The target is a DUF302 domain-containing protein from unclassified Alteromonas; the sequence may be one domain of it.

Target sequence: MATPTSQDQDTNSRSNGSRIPSHPSTVKCPAVFEQITIVDNAKLCQAFNKNSTAVMVYHSSSSPSELLAVYRAAHPSLHLHPAINDRNFLSSNDKSTRIIISPDSNGSQIDILVTSPQK
Starting binder, a 66-residue minibinder: SSEKLKKFIEFFKEQYPGVDEKEIEVFFRWFGDSKGDLLPAARSIARYKRYPFDIDKFEKFLKKLA

Computed backbone of the complex, before any changes:
Amino acid sequence: MATPTSQDQDTNSRSNGSRIPSHPSTVKCPAVFEQITIVDNAKLCQAFNKNSTAVMVYHSSSSPSELLAVYRAAHPSLHLHPAINDRNFLSSNDKSTRIIISPDSNGSQIDILVTSPQK
Amino acid sequence: SSEKLKKFIEFFKEQYPGVDEKEIEVFFRWFGDSKGDLLPAARSIARYKRYPFDIDKFEKFLKKLA
């Protein structure tokens, strides 16, 4: 019995048919988020969808370099940018897809942001 | 702009005294967008730092930036 959050007033986000709320919420870790791979050992997944932007944040026990290799292999069209603060950055040309891979404890935090045009 | 970044940093410092300003700047620059929606950056920072995230307070802050 999956119901929307107690904040029913955010129905304007239902255009994609997703049950991802407009506020950050814990979700079951999917295998794919907005066509972007989520690794098999993902946990602590949180997602939301607001203002035509879908966001996923999760933790993995895999190292940042291992995750970078996974994302580059799975999504070769994404561009790797120079590392900053020990973080790896991937994006599409139009920046509609943006990924940050950060060190987190003995593993990584992965942030995925996918935007779509809205008229 | 550098003014938006400064105010964004102050928002986090006011609520979380041990915040690392360099980390805030990284998420601001990477996840901030031209539409001024800073929620993705703010959420990622709070998650990474394990801060409780008060969405209502953040939305009021966003209105002050406009």

All the structures and binding outcomes here were computed by a structure prediction model, and nothing was measured in an assay.

The first design changed three binder residues, F27G on helix 2 plus L39N and R47S on helix 3. Predicted summary for F27G, L39N and R47S together: a setback, so the starting binder stayed the current lead. F27 had packed on the target's I100, L39 on F48, and R47 on L44 and V57 with a hydrogen bond to the backbone of L44. The model gave no trustworthy placement for the replacements. Losing two greasy side chains and a long charged one probably cost contact, but the edits can't be separated.

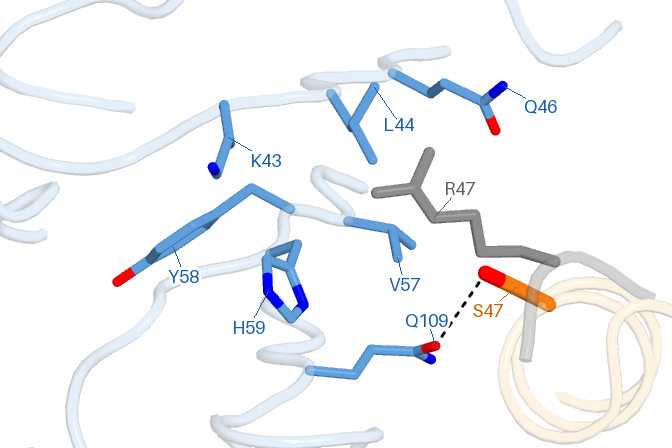
Close-up of R47S, with the old side chain in gray, the new one in orange and target residues in blue, including L44, Q46, V57 and Q109. In every panel, a dashed line is a polar contact in that particular model; only those that persist from model to model count as bonds in the text.

Next came G36E, D37E and R43L, all on helix 3. What happened to predicted binding with this trio was that it stayed about level, and the edits were not kept. E36 gained a contact with the target's N51, where G36 had none. Position 37 swapped a hydrogen bond to N51 for a salt bridge with R98. R43 had touched P24 and F48 and hydrogen-bonded to Q46; L43 gave up that bond but added V57. Gains and losses may simply have offset each other.

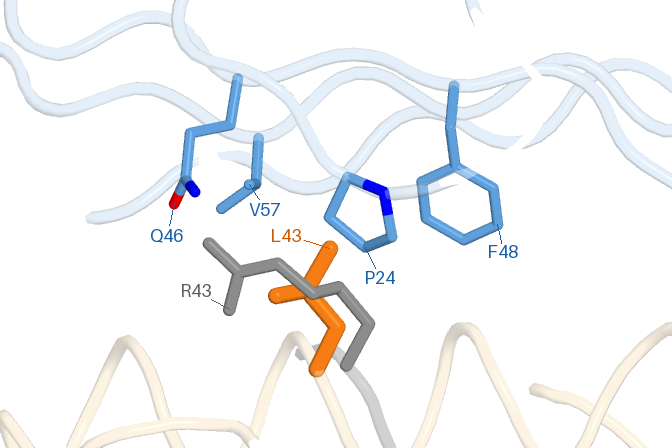
Close-up of R43L beside target residues P24, Q46, F48 and V57.

S44G, also on helix 3, was tried alone. For the S44G variant, binding to the target probably improved, and it became the current lead. S44 had hydrogen-bonded to the target's D111. G44 has no side chain to do that, but its backbone hydrogen-bonded to Q109 instead. Perhaps the smaller residue let the helix sit more favorably; the contacts alone don't prove it.

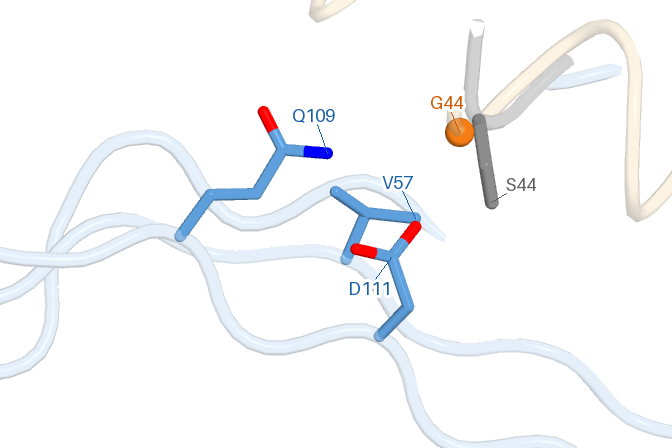
Close-up of S44G with target residues V57, Q109 and D111.

G36E then came back by itself on the S44G binder. Predicted summary for G36E: a setback, and the current lead stood. The glycine had made no steady contact, while the glutamate packed on the target's N51. An extra contact evidently isn't always a gain. The listed contacts don't show what offset it.

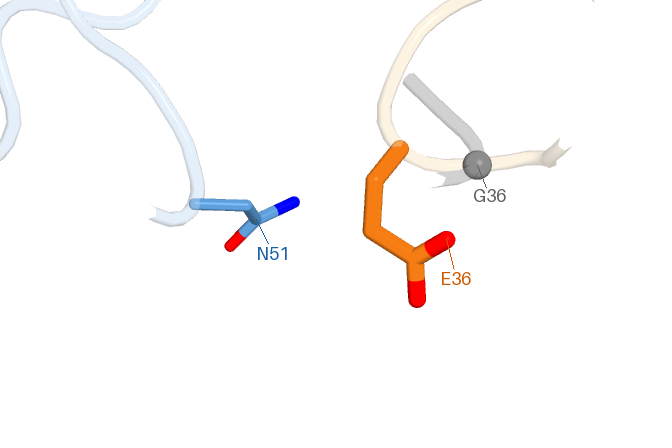
Close-up of G36E near target residue N51, with the old binder laid onto the new pose.

The next design combined D20Q in a loop, W30V on helix 2 and R47M on helix 3. What happened to predicted binding was that it went down, so none was carried forward. Residue 20 touched nothing before or after. W30 had covered the target's H81, F89, S91, R98 and I100; V30 reached only F89 and I100, though the backbone hydrogen bond to R98 survived. M47 actually picked up L44, V57 and Y58. The shrunken contact at 30 is a likely reason, but not an isolated one.

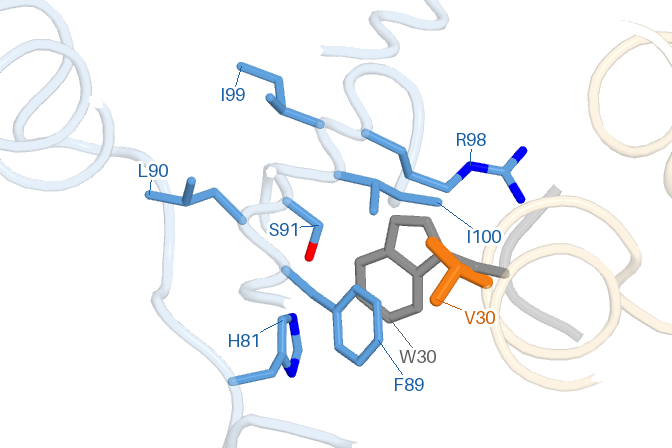
Close-up of W30V with target residues including H81, F89, S91, R98 and I100.

F31M, on helix 2, was a single edit. For the F31M variant, predicted binding probably deteriorated, and F31 stayed in the current lead. F31 had packed on the target's R98, I100, D111 and L113; M31 kept all but R98. Both side chains are hydrophobic, so the difference may lie in the aromatic ring, which can stack favorably against a positively charged arginine.

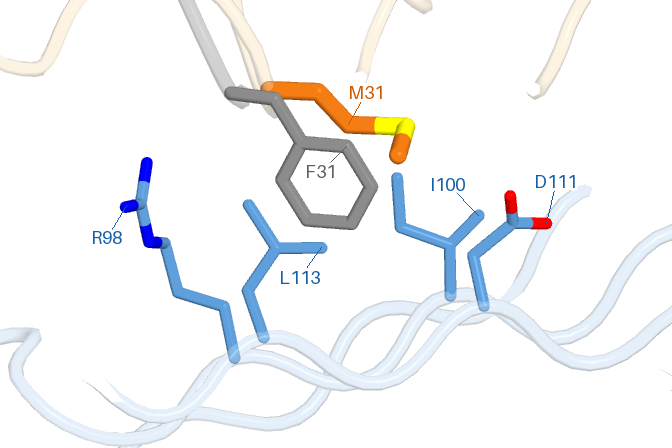
Close-up of F31M with target residues R98, I100, D111 and L113.

Position 31 was edited again, this time F31D together with R43K on helix 3. Predicted summary for F31D and R43K: a large setback, with the current lead unchanged. The model offered no reliable contacts for either new side chain. F31 had sat against I100 and L113, with D111 nearby, so an aspartate there would put a negative charge among greasy residues and near another acid. That is a plausible cause, though R43K was never tested apart from it.

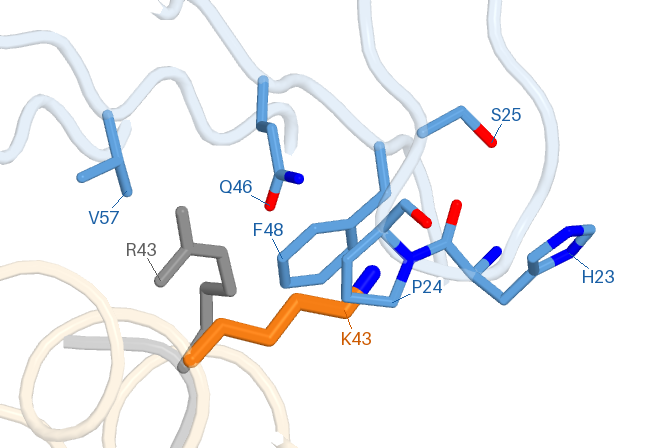
Close-up of R43K laid onto the earlier design's pose, with target residues including P24, Q46, F48 and V57.

Then came E23D on helix 2, with D37E and R43L on helix 3. What happened to predicted binding with these three was that it went up, and all three joined the current lead. D23 kept the salt bridge to the target's R87 and added a hydrogen bond to N85. E37 held the salt bridge to K50 that D37 had made in the lead. L43 lost the hydrogen bond to Q46 but packed on P24, F48 and V57. A hydrophobic side chain suits that largely greasy patch, though credit belongs to the group.

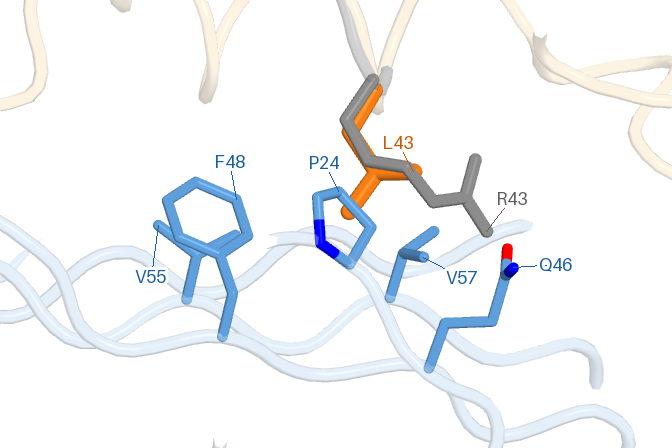
Close-up of R43L with target residues P24, Q46, F48, V55 and V57.

G36E was tried once more, now on this updated binder. For the G36E variant, binding to the target probably deteriorated, and G36 was retained. E36 again packed on N51, and E37 gained a salt bridge with the target's R98, while L39 lost its contact with P24. Losing that hydrophobic contact may have mattered, but the contacts don't settle it.

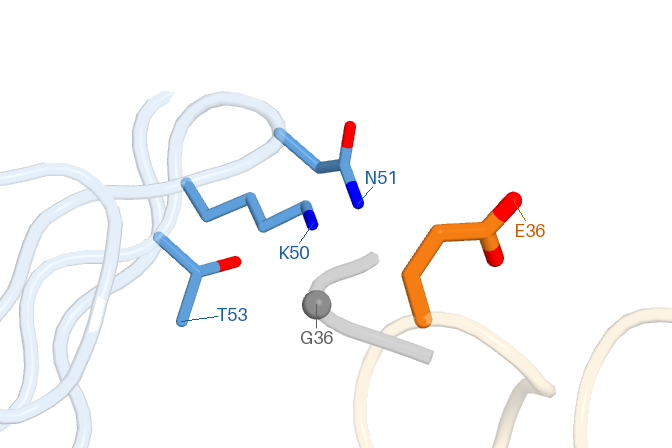
Close-up of G36E with target residues K50, N51 and T53.

K35E reversed a charge on helix 3. Predicted summary for K35E: a setback, so K35 stayed. The lysine had only grazed the target's N51, T53 and S116, and the glutamate made no steady contact at all. Elsewhere R47 even gained a hydrogen bond to the backbone of V57. Such faint contacts don't really explain the drop.

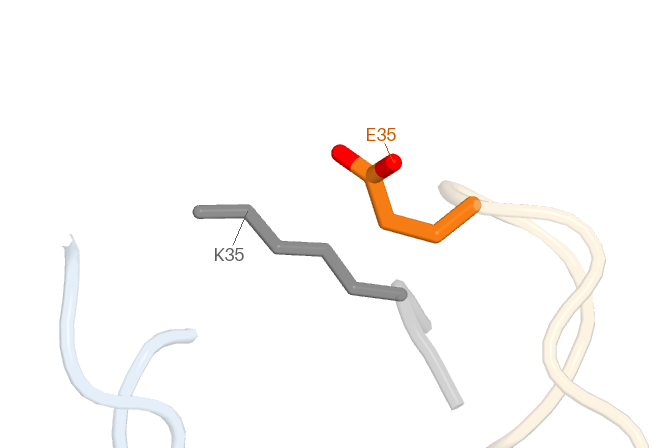
Close-up of K35E, with the old binder laid onto the new pose and no target residue close enough to be drawn.

W30A on helix 2 was paired with G36E on helix 3. What happened to predicted binding with the pair was that it went down a long way, and the current lead held. W30 had packed on the target's I84, R87, N88, F89 and I100; A30 kept only F89 and I100, plus the backbone hydrogen bond to R98. E36 again met N51. G36E alone had cost less, so the lost indole surface probably did much of the damage.

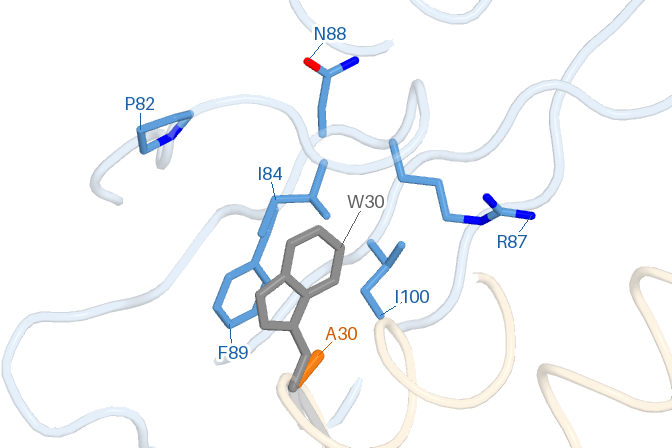
Close-up of W30A with target residues P82, I84, R87, N88, F89 and I100.

R50K, in a loop, kept the charge and changed the side chain. For the R50K variant, binding to the target probably deteriorated, and R50 stayed. Both residues formed a salt bridge with the target's D104. Arginine can offer a carboxylate more hydrogen bonds than lysine can, which may be why the like-for-like charge wasn't enough.

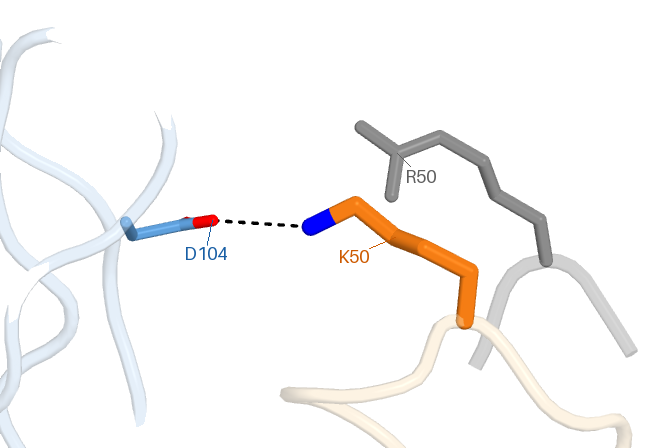
Close-up of R50K with target residue D104 and the old binder laid onto the new pose.

F27Y and W30A, both on helix 2, came next. Predicted summary for F27Y and W30A: a large setback, with neither kept. Y27 still packed on the target's I100 and D111 and added hydrogen bonds to Q109 and D111, but lost R87. A30 kept F89 and I100, losing I84, R87, N88 and the backbone bond to R98. R50's salt bridge with D104 vanished too. The new polar contacts probably couldn't replace the lost aromatic surface.

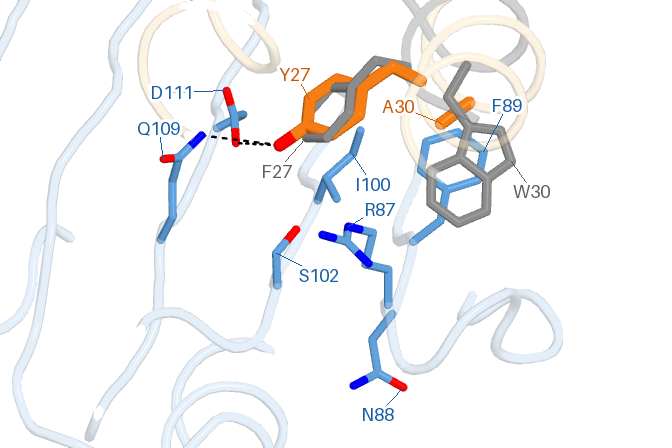
Close-up of W30A and F27Y with target residues including R87, F89, I100, Q109 and D111.

Another helix 2 pair was V26I with F27A. What happened to predicted binding was that it went down sharply, and the current lead was unchanged. I26 packed on the target's I84, N85, R87 and F89, where V26 had reached only I84. A27, however, lost every steady contact, including R87, I100 and D111. The likeliest reading is that the extra reach at 26 didn't pay for the missing ring at 27.

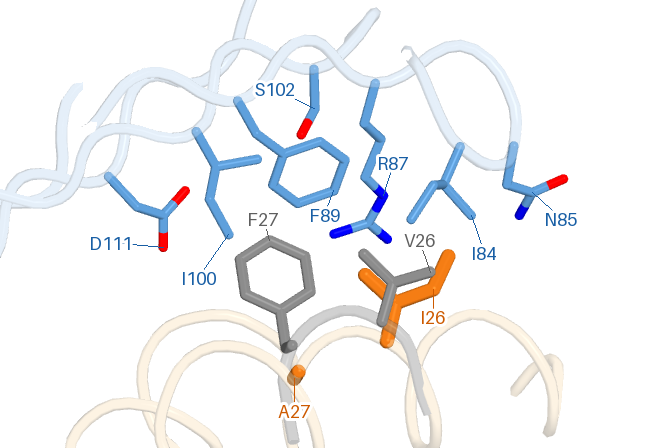
Close-up of V26I and F27A with target residues including I84, N85, R87, F89, I100 and D111.

The next design joined F27H and W30Y on helix 2 with P40Y on helix 3. For this triple variant, binding to the target probably deteriorated badly, and none of it was kept. H27 touched only I100. Y30 kept I84, F89 and the backbone bond to R98, but lost R87, N88 and I100. Y40 spread from F48, V55 and L113 onto K50 and T53, with a hydrogen bond to K50's backbone. Smaller, more polar rings at 27 and 30 probably suited the greasy surface less well, though the three edits can't be pulled apart.

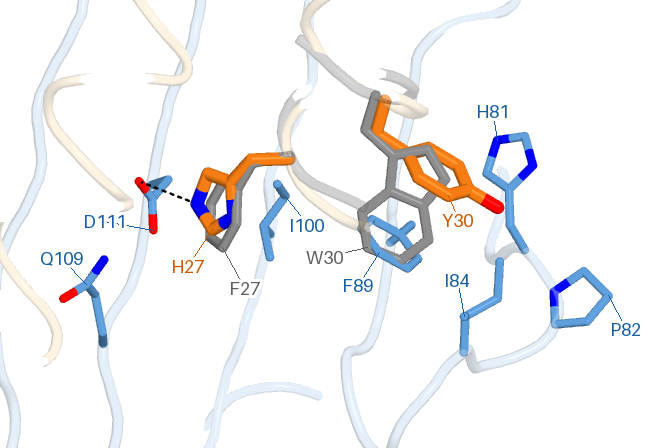
Close-up of W30Y and F27H with target residues including H81, I84, F89, I100 and D111.

P40A tested position 40 alone, with a smaller residue. Predicted summary for P40A: an improvement, and it entered the current lead. A40 kept the target's V55 and L113 but dropped F48. Around it, E37 gained a salt bridge with R98, and F31 took over the backbone hydrogen bond to R98 from W30, while D33 lost its salt bridge there. The smaller side chain may have allowed that resettling.

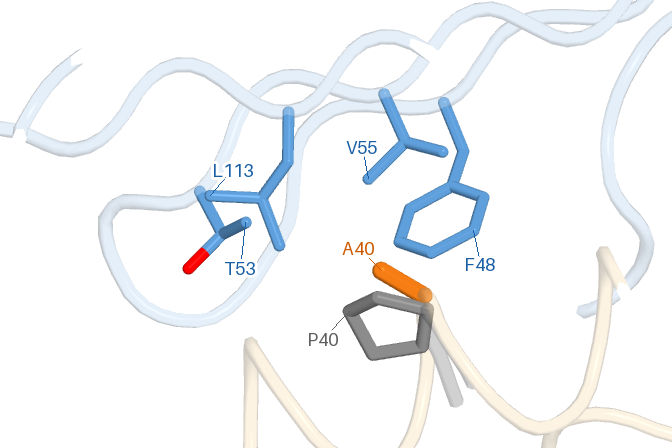
Close-up of P40A with target residues F48, T53, V55 and L113.

F31M was then repeated on the P40A binder. What happened to predicted binding was that it went down, so F31 stayed again. M31 kept the backbone hydrogen bond to R98 and its packing on I100 and L113, but lost side-chain contact with R98 and D111. As before, the missing aromatic ring is the likely reason.

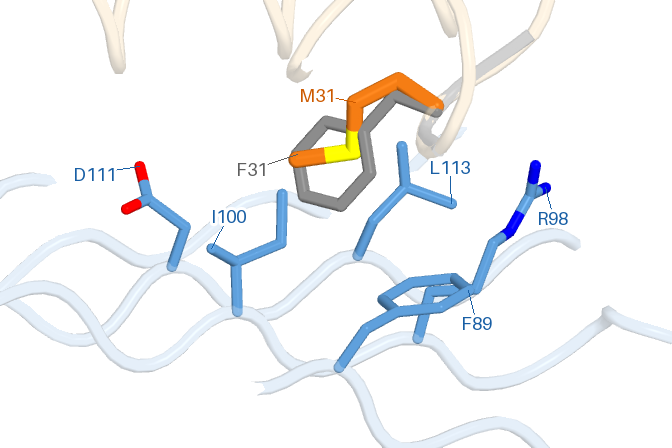
Close-up of F31M with target residues F89, R98, I100, D111 and L113.

V26L on helix 2 was combined with Y48A on helix 3. For this variant, binding to the target probably improved, and both edits were carried forward. V26 had only brushed I84, N85 and R87; L26 packed properly on I84 and F89. Y48 had packed on R87, S102, P103, D104 and Q109 and hydrogen-bonded to P103's backbone. A48 lost all of that but kept its own backbone hydrogen bond to Q109. W30 also gained H81, L90 and S91 while losing I84 and R87. The larger greasy side chain at 26 may have helped, but the edits weren't separated.

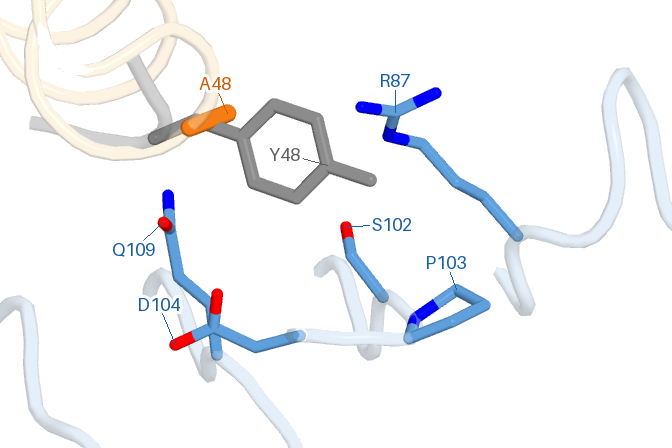
Close-up of Y48A with target residues R87, S102, P103, D104 and Q109.

That current lead is the overall best, predicted to bind far better than the starting binder. It carries E23D, V26L, D37E, P40A, R43L, S44G and Y48A.

Final binder: SSEKLKKFIEFFKEQYPGVDEKDIELFFRWFGDSKGELLAAALGIARAKRYPFDIDKFEKFLKKLA

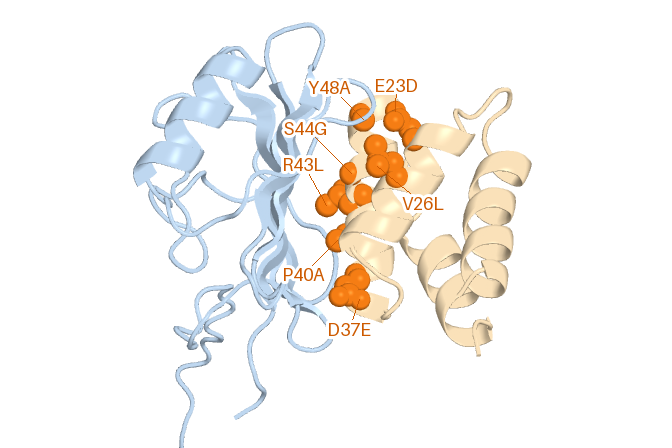
The whole final complex, with the target in pale blue, the binder in pale orange and the side chains that differ from the start as orange spheres.

So what does this target want? The predictions favor a greasy, aromatic helix 2. Keep F31 over R98, I100, D111 and L113: methionine lost out twice on its own. Keep F27 and W30 as well; every replacement tried there came out worse, though always alongside other edits. Leucine at 26 looks good against I84 and F89, with its share of the credit unproven.

On helix 3, the predictions favor small residues at 40 and 44, each supported by a single edit. Alanine at 48 looks acceptable too, but was only seen with V26L. Leucine at 43 fits P24, F48 and V57, and L39 is worth keeping on P24 and F48.

Charges seem to work best around the edges: D23 with R87, E37 with R98, R50 with D104 and E59 with K50. Of these, only R50 was tested alone, and lysine didn't match it. Avoid glutamate at 36 and 35, and be wary of acid at 31 or of trimming the helix 2 aromatics. Above all, don't just count contacts: G36E added one and was still predicted to bind worse, while P40A lost one and was predicted to bind better.